One phenylalanine stands out on this target: it lies in a helix, and three residues of the starting binder already rest against it. The target is an SPOR domain-containing protein from a Peptococcaceae bacterium, perhaps one domain of the full protein. The binder is a nanobody, a single antibody domain that reaches its target mainly through three loops, CDR1, CDR2 and CDR3.

Target sequence: MADWINGPCFYVSCVDGDKFVLLAGPFRTHQEALDLVDKAAKLACKLDRKAAFYSFGTVKMADGHKQGILNKYLGV
Starting binder sequence: QVQLVESGGGLVQAGGSLRLSCVVSGSVSSSGRHGWYRQAPGKQRELVAAIIFDEFAGYVDSVKGRFTISKDNAKKTVYLQMNSLKPEDTADYFCNLQYLYSFSGQVWGQGTQVTVSS

This is the structural model for those sequences.
């Protein structure tokens, strides 16, 4: 699958202290990532109860060559 | 504007139980994270339990299996059921609401003292 983006893009992310994880993405617009934060966060909590402690949000990245770890579960 | 008011603390013998209540006043989105923190004398305040999306509960290892966080949306109350209490659980307990998805802030209650005697 051709899922990567050349250039600035957005992800749903979470932070546990200083650990940083890309949950979903890449997306071409910030709004696409924002629209998915709730769903990605709920899925993360379902898969890992420790995620109830994490900080969820979005992040802008210089490129979108990495896949969010929940992409397949979210259908993106 | 949101306010949190805790109750239910007190003195209890080891092995006993307490239920803390945190009444939430004001308008609160279900997307916030409610948590219980505790602070023993001379120690940093630590997260003990959290509930997010009214459904997913998380606990620190030291209280797993003994404490249960829950939420009653009709009563706008968050509970911490504390069973099998140990002297190490002695602390001030604080209710917290953390708004999701930014630095939109958090709200703290005034705290309720729990003292567990041996």

Residues are counted straight along each chain, not by an antibody scheme. The phenylalanine is the target's F53. The binder's R33 (CDR1), L47 (framework) and A50 (CDR2) all pack on it, and R33 also hydrogen-bonds to the backbone of the target's F53 and Y54. Nearby, the binder has its own F53 and F56 in CDR2, so watch whose residue is meant. These sit over a helix carrying the target's A41, K42, C45 and K46. In CDR3, the binder's Y101 reaches the target's V37, D38 and F56.

The structures and the effects on binding described here all come from a prediction model, not from laboratory tests, so whether any of these designs really binds is unknown. Each mutant is built from the best design so far, and its edits are kept only if it is predicted to do better.

Q: Does R to W at position 33 render the binder less effective, by prediction, at binding the target?

A: Yes, far less effective in the model, so the edit is dropped. R33 in CDR1 hydrogen-bonds to the backbone of the target's F53 and Y54 and packs on F53. With W33 the model settles on no reliable pose, so there are no new contacts to read. A likely reason is that tryptophan, bulky and uncharged, cannot stand in for arginine here.

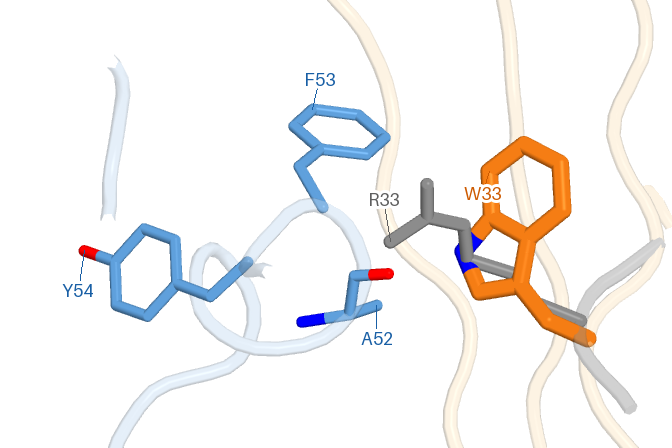
R to W at position 33, with the mutant laid onto the earlier design's pose, near the target's A52, F53 and Y54; the old side chain is gray, the new one orange and the target's residues blue. These views use one predicted model apiece and draw its polar contacts as dashes; some don't hold up in repeat predictions, and the text doesn't count them.

Q: Is predicted binding to the target preserved in the F to Y at position 56 mutant?

A: Yes, essentially preserved, though with no gain, so F56 stays. This CDR2 residue packs on the target's K42, C45 and K46. Y56 keeps all three contacts and adds R49. Tyrosine keeps the aromatic ring, which probably explains why so little changes.

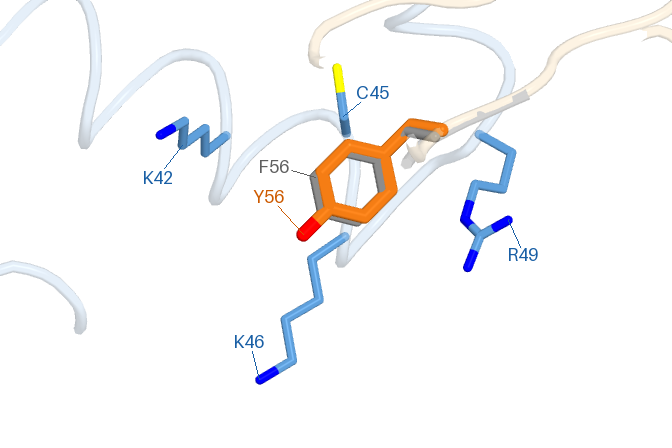
F to Y at position 56 of the binder, beside the target's K42, C45, K46 and R49.

Q: I am working through a panel of designs and would really appreciate your view: does Y to F at position 101 make the binder stick better to the target, as modelled?

A: No, it makes predicted binding worse, and Y101 is retained. In this design the CDR3 tyrosine packs on the target's V37, D38 and F56 and hydrogen-bonds to D38. F101 leaves the model without a dependable pose. Phenylalanine lacks tyrosine's hydroxyl, so losing the bond to D38 is a plausible cause.

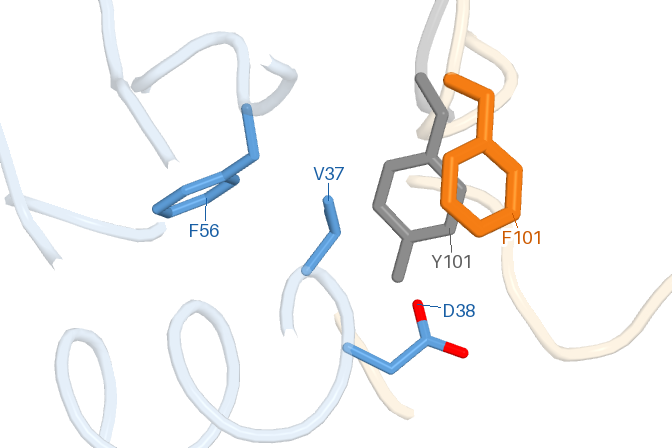
Y to F at position 101 of the binder, beside the target's V37, D38 and F56.

Q: If F to L at position 53 of the binder were made, would predicted binding suffer?

A: Yes, it would be expected to suffer, and the best design so far is unchanged. The binder's F53, in CDR2, packs on the target's A41 and K42. With L53, no pose is predicted with confidence. Leucine is still greasy but smaller and not aromatic, so it may simply cover less of the helix.

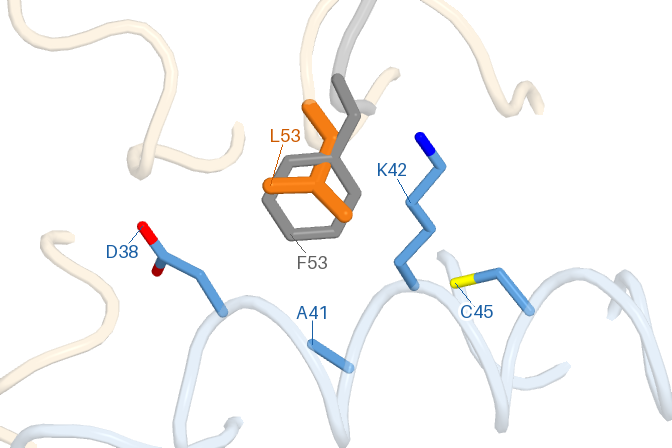
F to L at position 53 of the binder, beside the target's D38, A41, K42 and C45.

Q: Does G to R at position 58 render the binder less effective at binding the target, according to the model?

A: Yes, less effective, so the glycine remains. G58, in CDR2, makes only slight contact with the target's R49, A52 and F53. With R58 the predicted pose is no longer trustworthy. Arginine brings a positive charge close to the target's own positive R49, and repulsion there may be the problem.

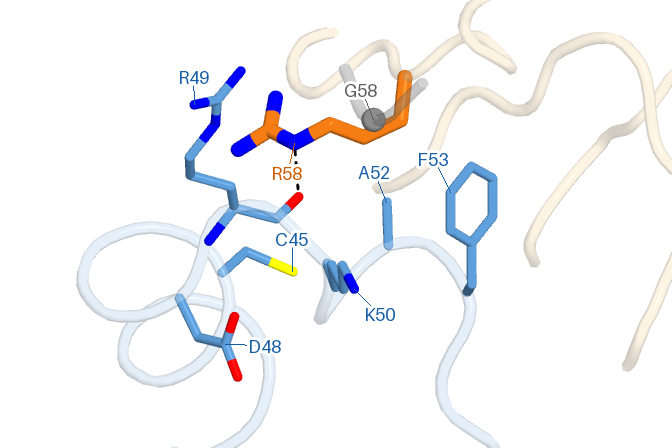
G to R at position 58 of the binder, beside the target's C45, D48, R49, K50, A52 and F53.

Q: Is predicted binding preserved in the mutant that combines G to L at position 58 with Y to R at position 59?

A: No, it's greatly reduced, and neither edit is kept. Both residues are in CDR2. G58 lightly touches the target's R49, A52 and F53, while Y59 just reaches F53. Neither replacement is given a reliable position. Leucine offers nothing polar beside R49, and arginine gives up an aromatic ring beside F53; either could matter, and the pair cannot say which does.

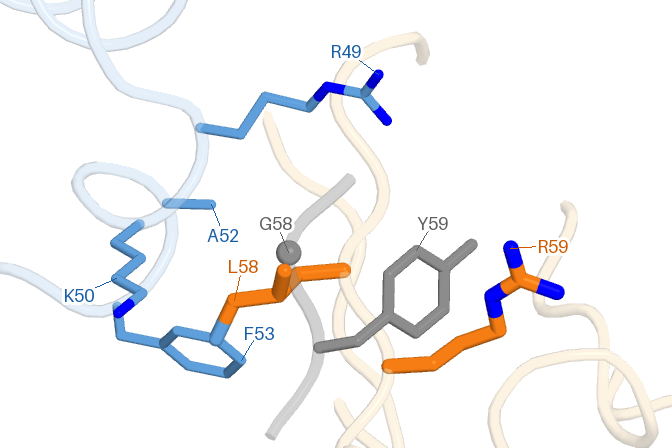
G to L at position 58 and Y to R at position 59 of the binder, beside the target's R49, K50, A52 and F53.

Q: Another from the panel, and your view is welcome: does G to N at position 58 make the binder stick better to the target, as predicted?

A: Yes, it improves predicted binding, and N58 is carried forward. Where glycine only grazed the target, asparagine packs on R49, K50 and F53. The binder's R33 loses its hydrogen bond to the backbone of Y54 but keeps the one to F53. Asparagine is polar yet uncharged, which probably lets it fill the space beside R49 and K50 without repelling them.

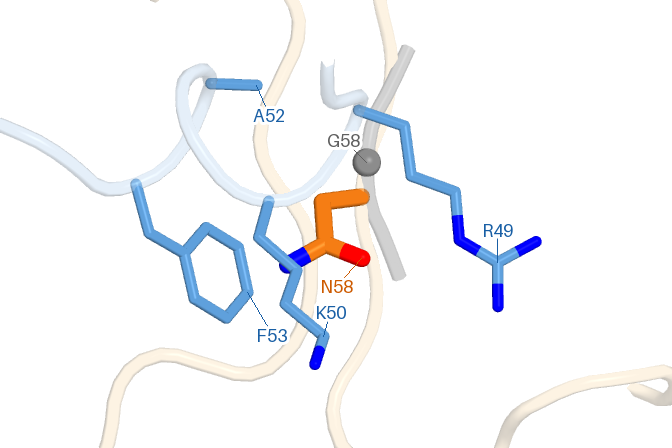
G to N at position 58 of the binder, beside the target's R49, K50, A52 and F53.

Q: If R to L at position 33 and A to D at position 50 were made together, would predicted binding to the target suffer?

A: Yes, it would suffer badly in the model, so both are rejected. R33 hydrogen-bonds to the backbone of the target's F53, and A50, in CDR2, packs on that same residue. The mutant has no confidently predicted pose. Leucine cannot make the hydrogen bond, and aspartate puts a charge against a greasy ring. Both are plausible faults, but the trial does not separate them.

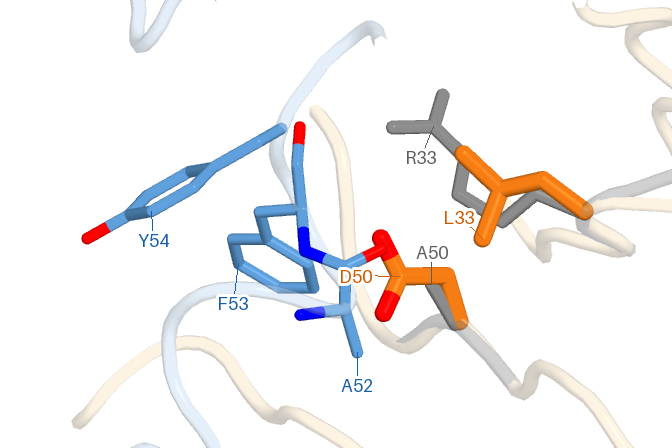
R to L at position 33 and A to D at position 50, with the mutant laid onto the earlier design's pose, near the target's A52, F53 and Y54.

Q: Does pairing H to Y at position 34 with A to T at position 57 render the binder less effective, by prediction, at binding the target?

A: No, more effective, and both edits are carried forward. Their own contacts don't explain why. Position 34, in CDR1, has no steady contact before or after, and position 57, in CDR2, only skims the target's R49 and A52 either way. The changes appear in CDR3, where L100 now packs on the target's F56 and F103 on S13 and C14, while N58 lets go of K50. The credit belongs to the pair, not to either edit alone.

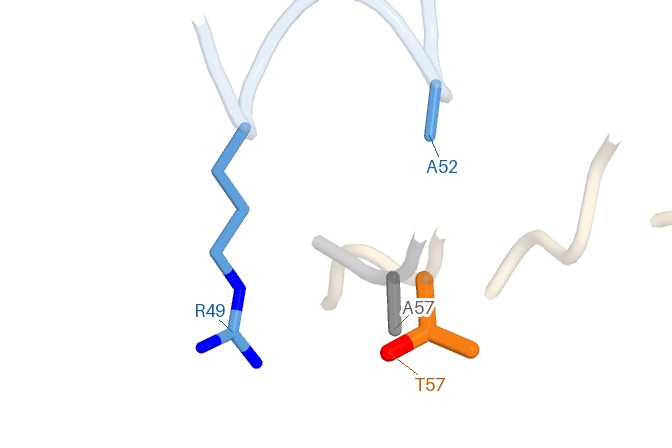
A to T at position 57 of the binder, beside the target's R49 and A52.

Q: Is predicted binding preserved in the F to E at position 53 mutant of the binder?

A: No, it's sharply reduced, and the binder's F53 stays. In the best design so far it packs on the target's D38, A41 and K42. With E53 the model finds no convincing pose. Glutamate replaces a greasy ring with a negative charge, and the target's K42 evidently does not make up for that; D38, also negative, may add to the trouble.

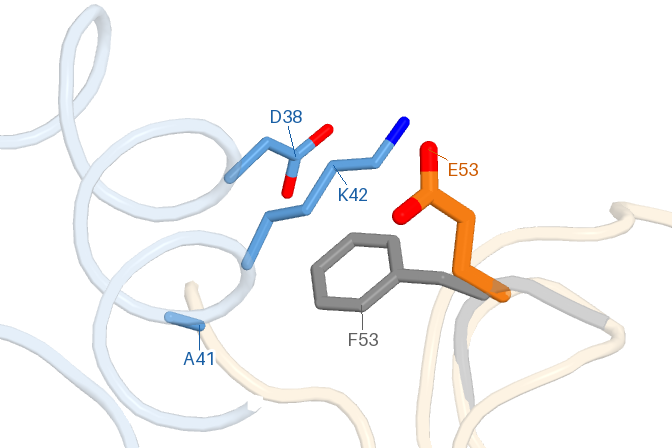
F to E at position 53 of the binder, with the mutant laid onto the earlier design's pose, near the target's D38, A41 and K42.

Q: Back to CDR3, where I'd value your opinion: does Y to G at position 101 make the binder stick better to the target in the model?

A: Yes, predicted binding improves, and G101 is carried forward. By this stage Y101 packs only on the target's L34, and its earlier hydrogen bond to D38 is no longer there to lose. G101 gives up the side chain, but its backbone hydrogen-bonds with the backbone of the target's F56, and the neighboring L100 now packs on D38. Removing a bulky side chain may let the two backbones come together.

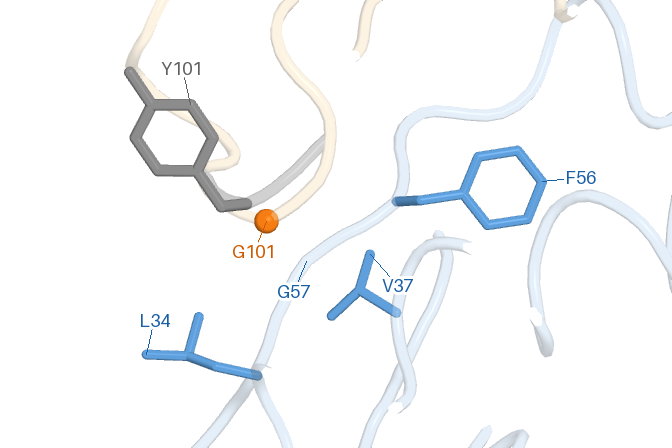
Y to G at position 101 of the binder, beside the target's L34, V37, F56 and G57.

Q: If Y to R at position 99 were made, would predicted binding to the target suffer?

A: No, it would hold roughly steady, so Y99 is left alone. This CDR3 residue only brushes the target's F56, and so does R99. Elsewhere, the binder's S31 loses a hydrogen bond to D38, with no clear effect on the prediction. A side chain this marginal probably has little say.

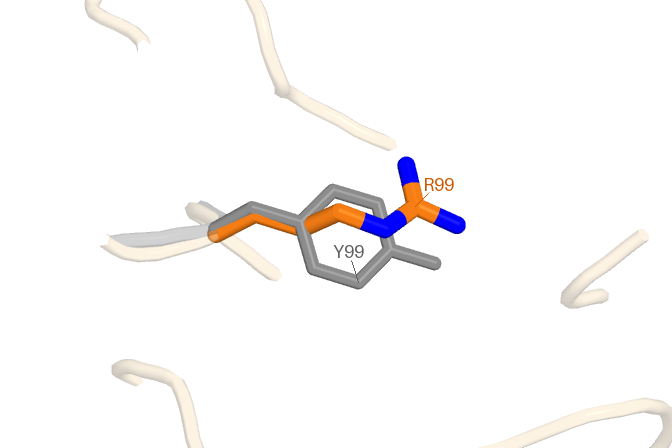
Y to R at position 99 of the binder, with no target residue close enough to be drawn.

Q: Does S to T at position 29 render the binder less effective, as modelled, at binding the target?

A: No; about equally effective, and S29 is kept. The residue is in CDR1 and has no steady contact with the target as serine or as threonine. The two are also chemically similar, both small and carrying a hydroxyl.

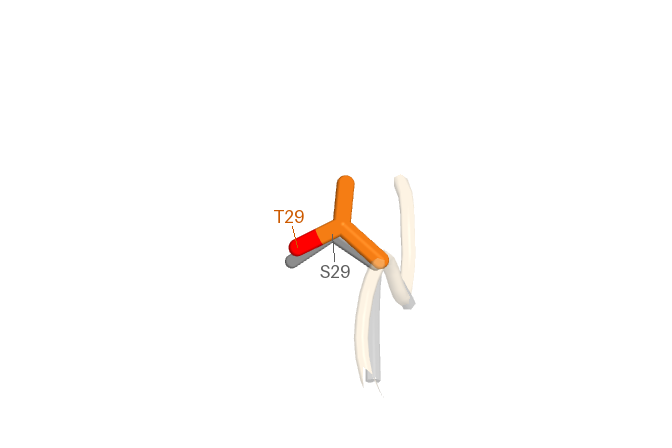
S to T at position 29 of the binder, with no target residue close enough to be drawn.

Q: Is predicted binding to the target preserved in the I to V at position 52 mutant?

A: No, it's reduced, and I52 stays. This CDR2 residue packs on the target's A52 and F56; V52 holds on to A52 but loses F56. Two contacts with the target's D38 also vanish, the hydrogen bond from S31 and the packing of L100. Valine is slightly smaller than isoleucine, which may be enough to leave F56 out of reach.

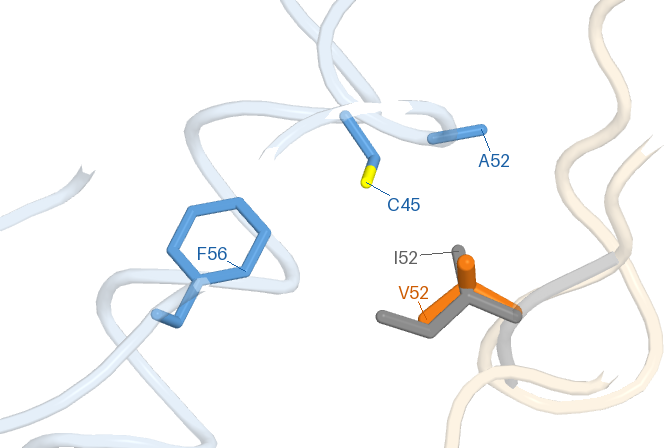
I to V at position 52 of the binder, beside the target's C45, A52 and F56.

Q: Here is a double mutant to weigh up: do F to L at position 53 and G to S at position 101 make the binder stick better to the target, by prediction?

A: No, they make predicted binding worse, and neither is adopted. L53 still packs on the target's D38, A41 and K42, and the binder's E55 gains a salt bridge with K42. S101, however, loses the backbone hydrogen bond with F56 and only lightly touches L34, V37, G57 and T58, while L100 loses D38. The lost backbone bond may weigh most, but F to L at position 53 also did worse alone in an earlier design, so the blame stays shared.

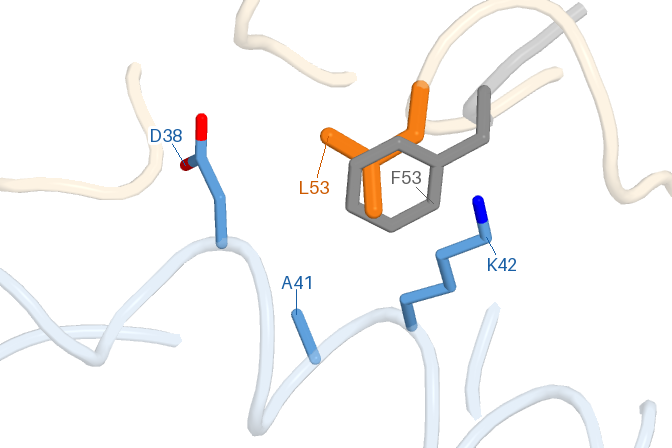
F to L at position 53 of the binder, beside the target's D38, A41 and K42.

Q: If F to I at position 53 and F to R at position 103 were made together, would predicted binding suffer?

A: Yes, severely, and the best design so far stands. I53 keeps its packing on the target's A41 and K42, and E55 again gains a salt bridge with K42. F103, in CDR3, had packed on S13, C14, V15, S55, F56 and G57; R103 has no steady contact. L100 also loses D38, and G101 its backbone bond with F56. Swapping a large greasy ring for a charged chain probably hurts, though the two edits were not tested apart.

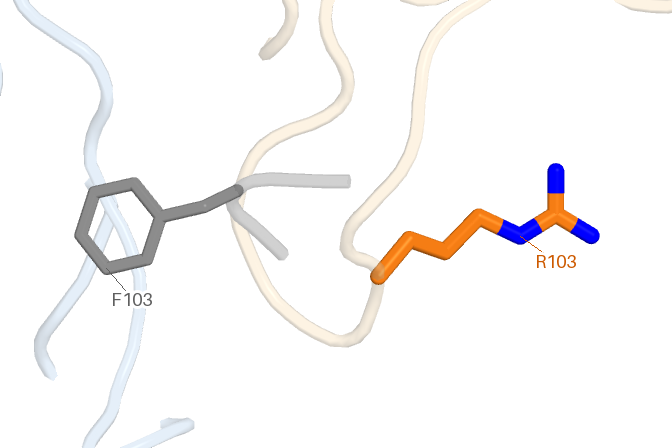
F to R at position 103, with the old binder laid onto the new pose and no target residue close enough to be drawn.

Q: Does G to D at position 105 render the binder less effective at binding the target, in the model's view?

A: No; it comes out about equal, so G105 remains. Although it belongs to CDR3, this position has no steady contact with the target before or after. The added negative charge probably sits too far away to matter much.

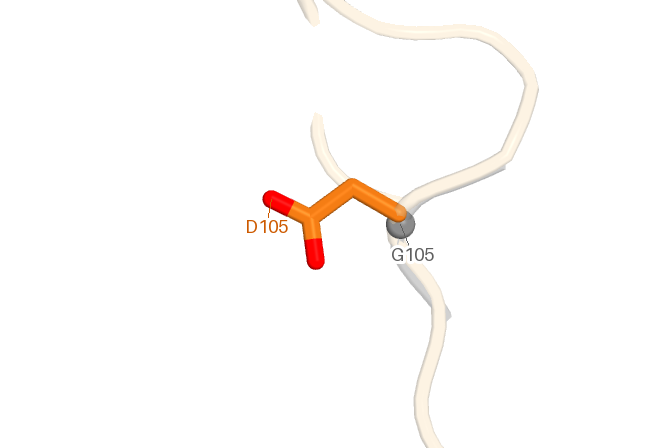
G to D at position 105 of the binder, with no target residue close enough to be drawn.

Q: Is predicted binding preserved in the G to V at position 32 mutant?

A: Yes, essentially preserved, but not improved, so G32 is kept. Neither residue makes steady contact from this CDR1 position. Around it, R33 gains a hydrogen bond to the backbone of the target's A52 and Q98 gains one to S55, while L100 loses its packing on F56. These gains and losses may roughly cancel.

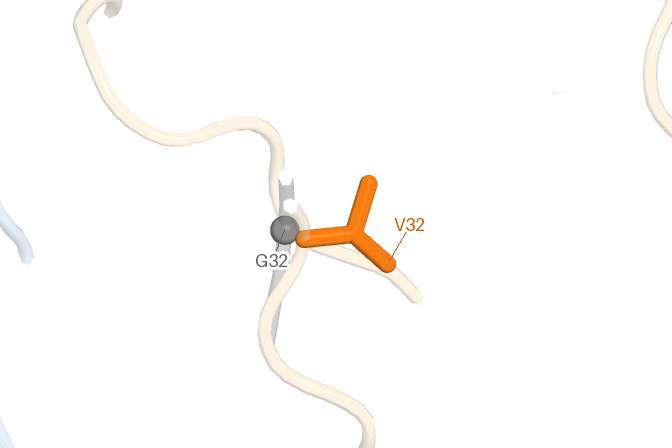
G to V at position 32 of the binder, with no target residue close enough to be drawn.

The best design overall therefore carries G to N at position 58, H to Y at position 34, A to T at position 57 and Y to G at position 101. It is predicted to bind far better than the starting design, with a confidently modelled interface.

Final binder sequence: QVQLVESGGGLVQAGGSLRLSCVVSGSVSSSGRYGWYRQAPGKQRELVAAIIFDEFTNYVDSVKGRFTISKDNAKKTVYLQMNSLKPEDTADYFCNLQYLGSFSGQVWGQGTQVTVSS

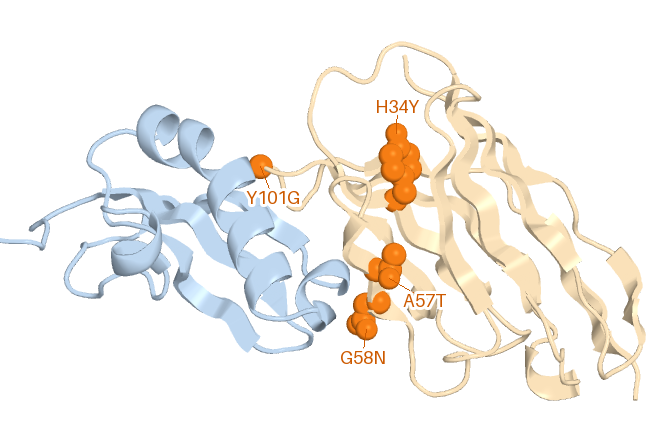
The whole final complex, with the target in pale blue, the binder in pale orange and the side chains that differ from the start shown as orange spheres.

What does this target want from a binder? Around its F53, the predictions favor keeping arginine at position 33, to hydrogen-bond to the backbone there, with the greasy L47 and A50 packed alongside; every mutant that changed R33 did far worse, though one also changed A50. At position 58, beside the target's R49 and K50, they favor a small, polar, uncharged side chain: asparagine helped, arginine hurt, and leucine failed in company with another edit.

Over the helix with A41 and K42, they favor phenylalanine at position 53. Leucine alone did worse, glutamate much worse, and isoleucine was tried only alongside the loss of F103. Position 56 accepts either phenylalanine or tyrosine. Isoleucine at position 52 is preferred to valine, apparently for its reach to the target's F56.

In CDR3, the predictions favor glycine at position 101 in the later design, where its backbone pairs with that of the target's F56. The earlier failure of phenylalanine there came in a different setting, and serine was tested only in a pair. F103 looks valuable as a broad greasy contact, though its replacement was never tested alone. Positions 29, 32, 99 and 105 tolerated the single edits tried, so they offer little leverage. Above all, the predictions advise against placing charge where a greasy side chain already packs, and against adding positive charge beside R49.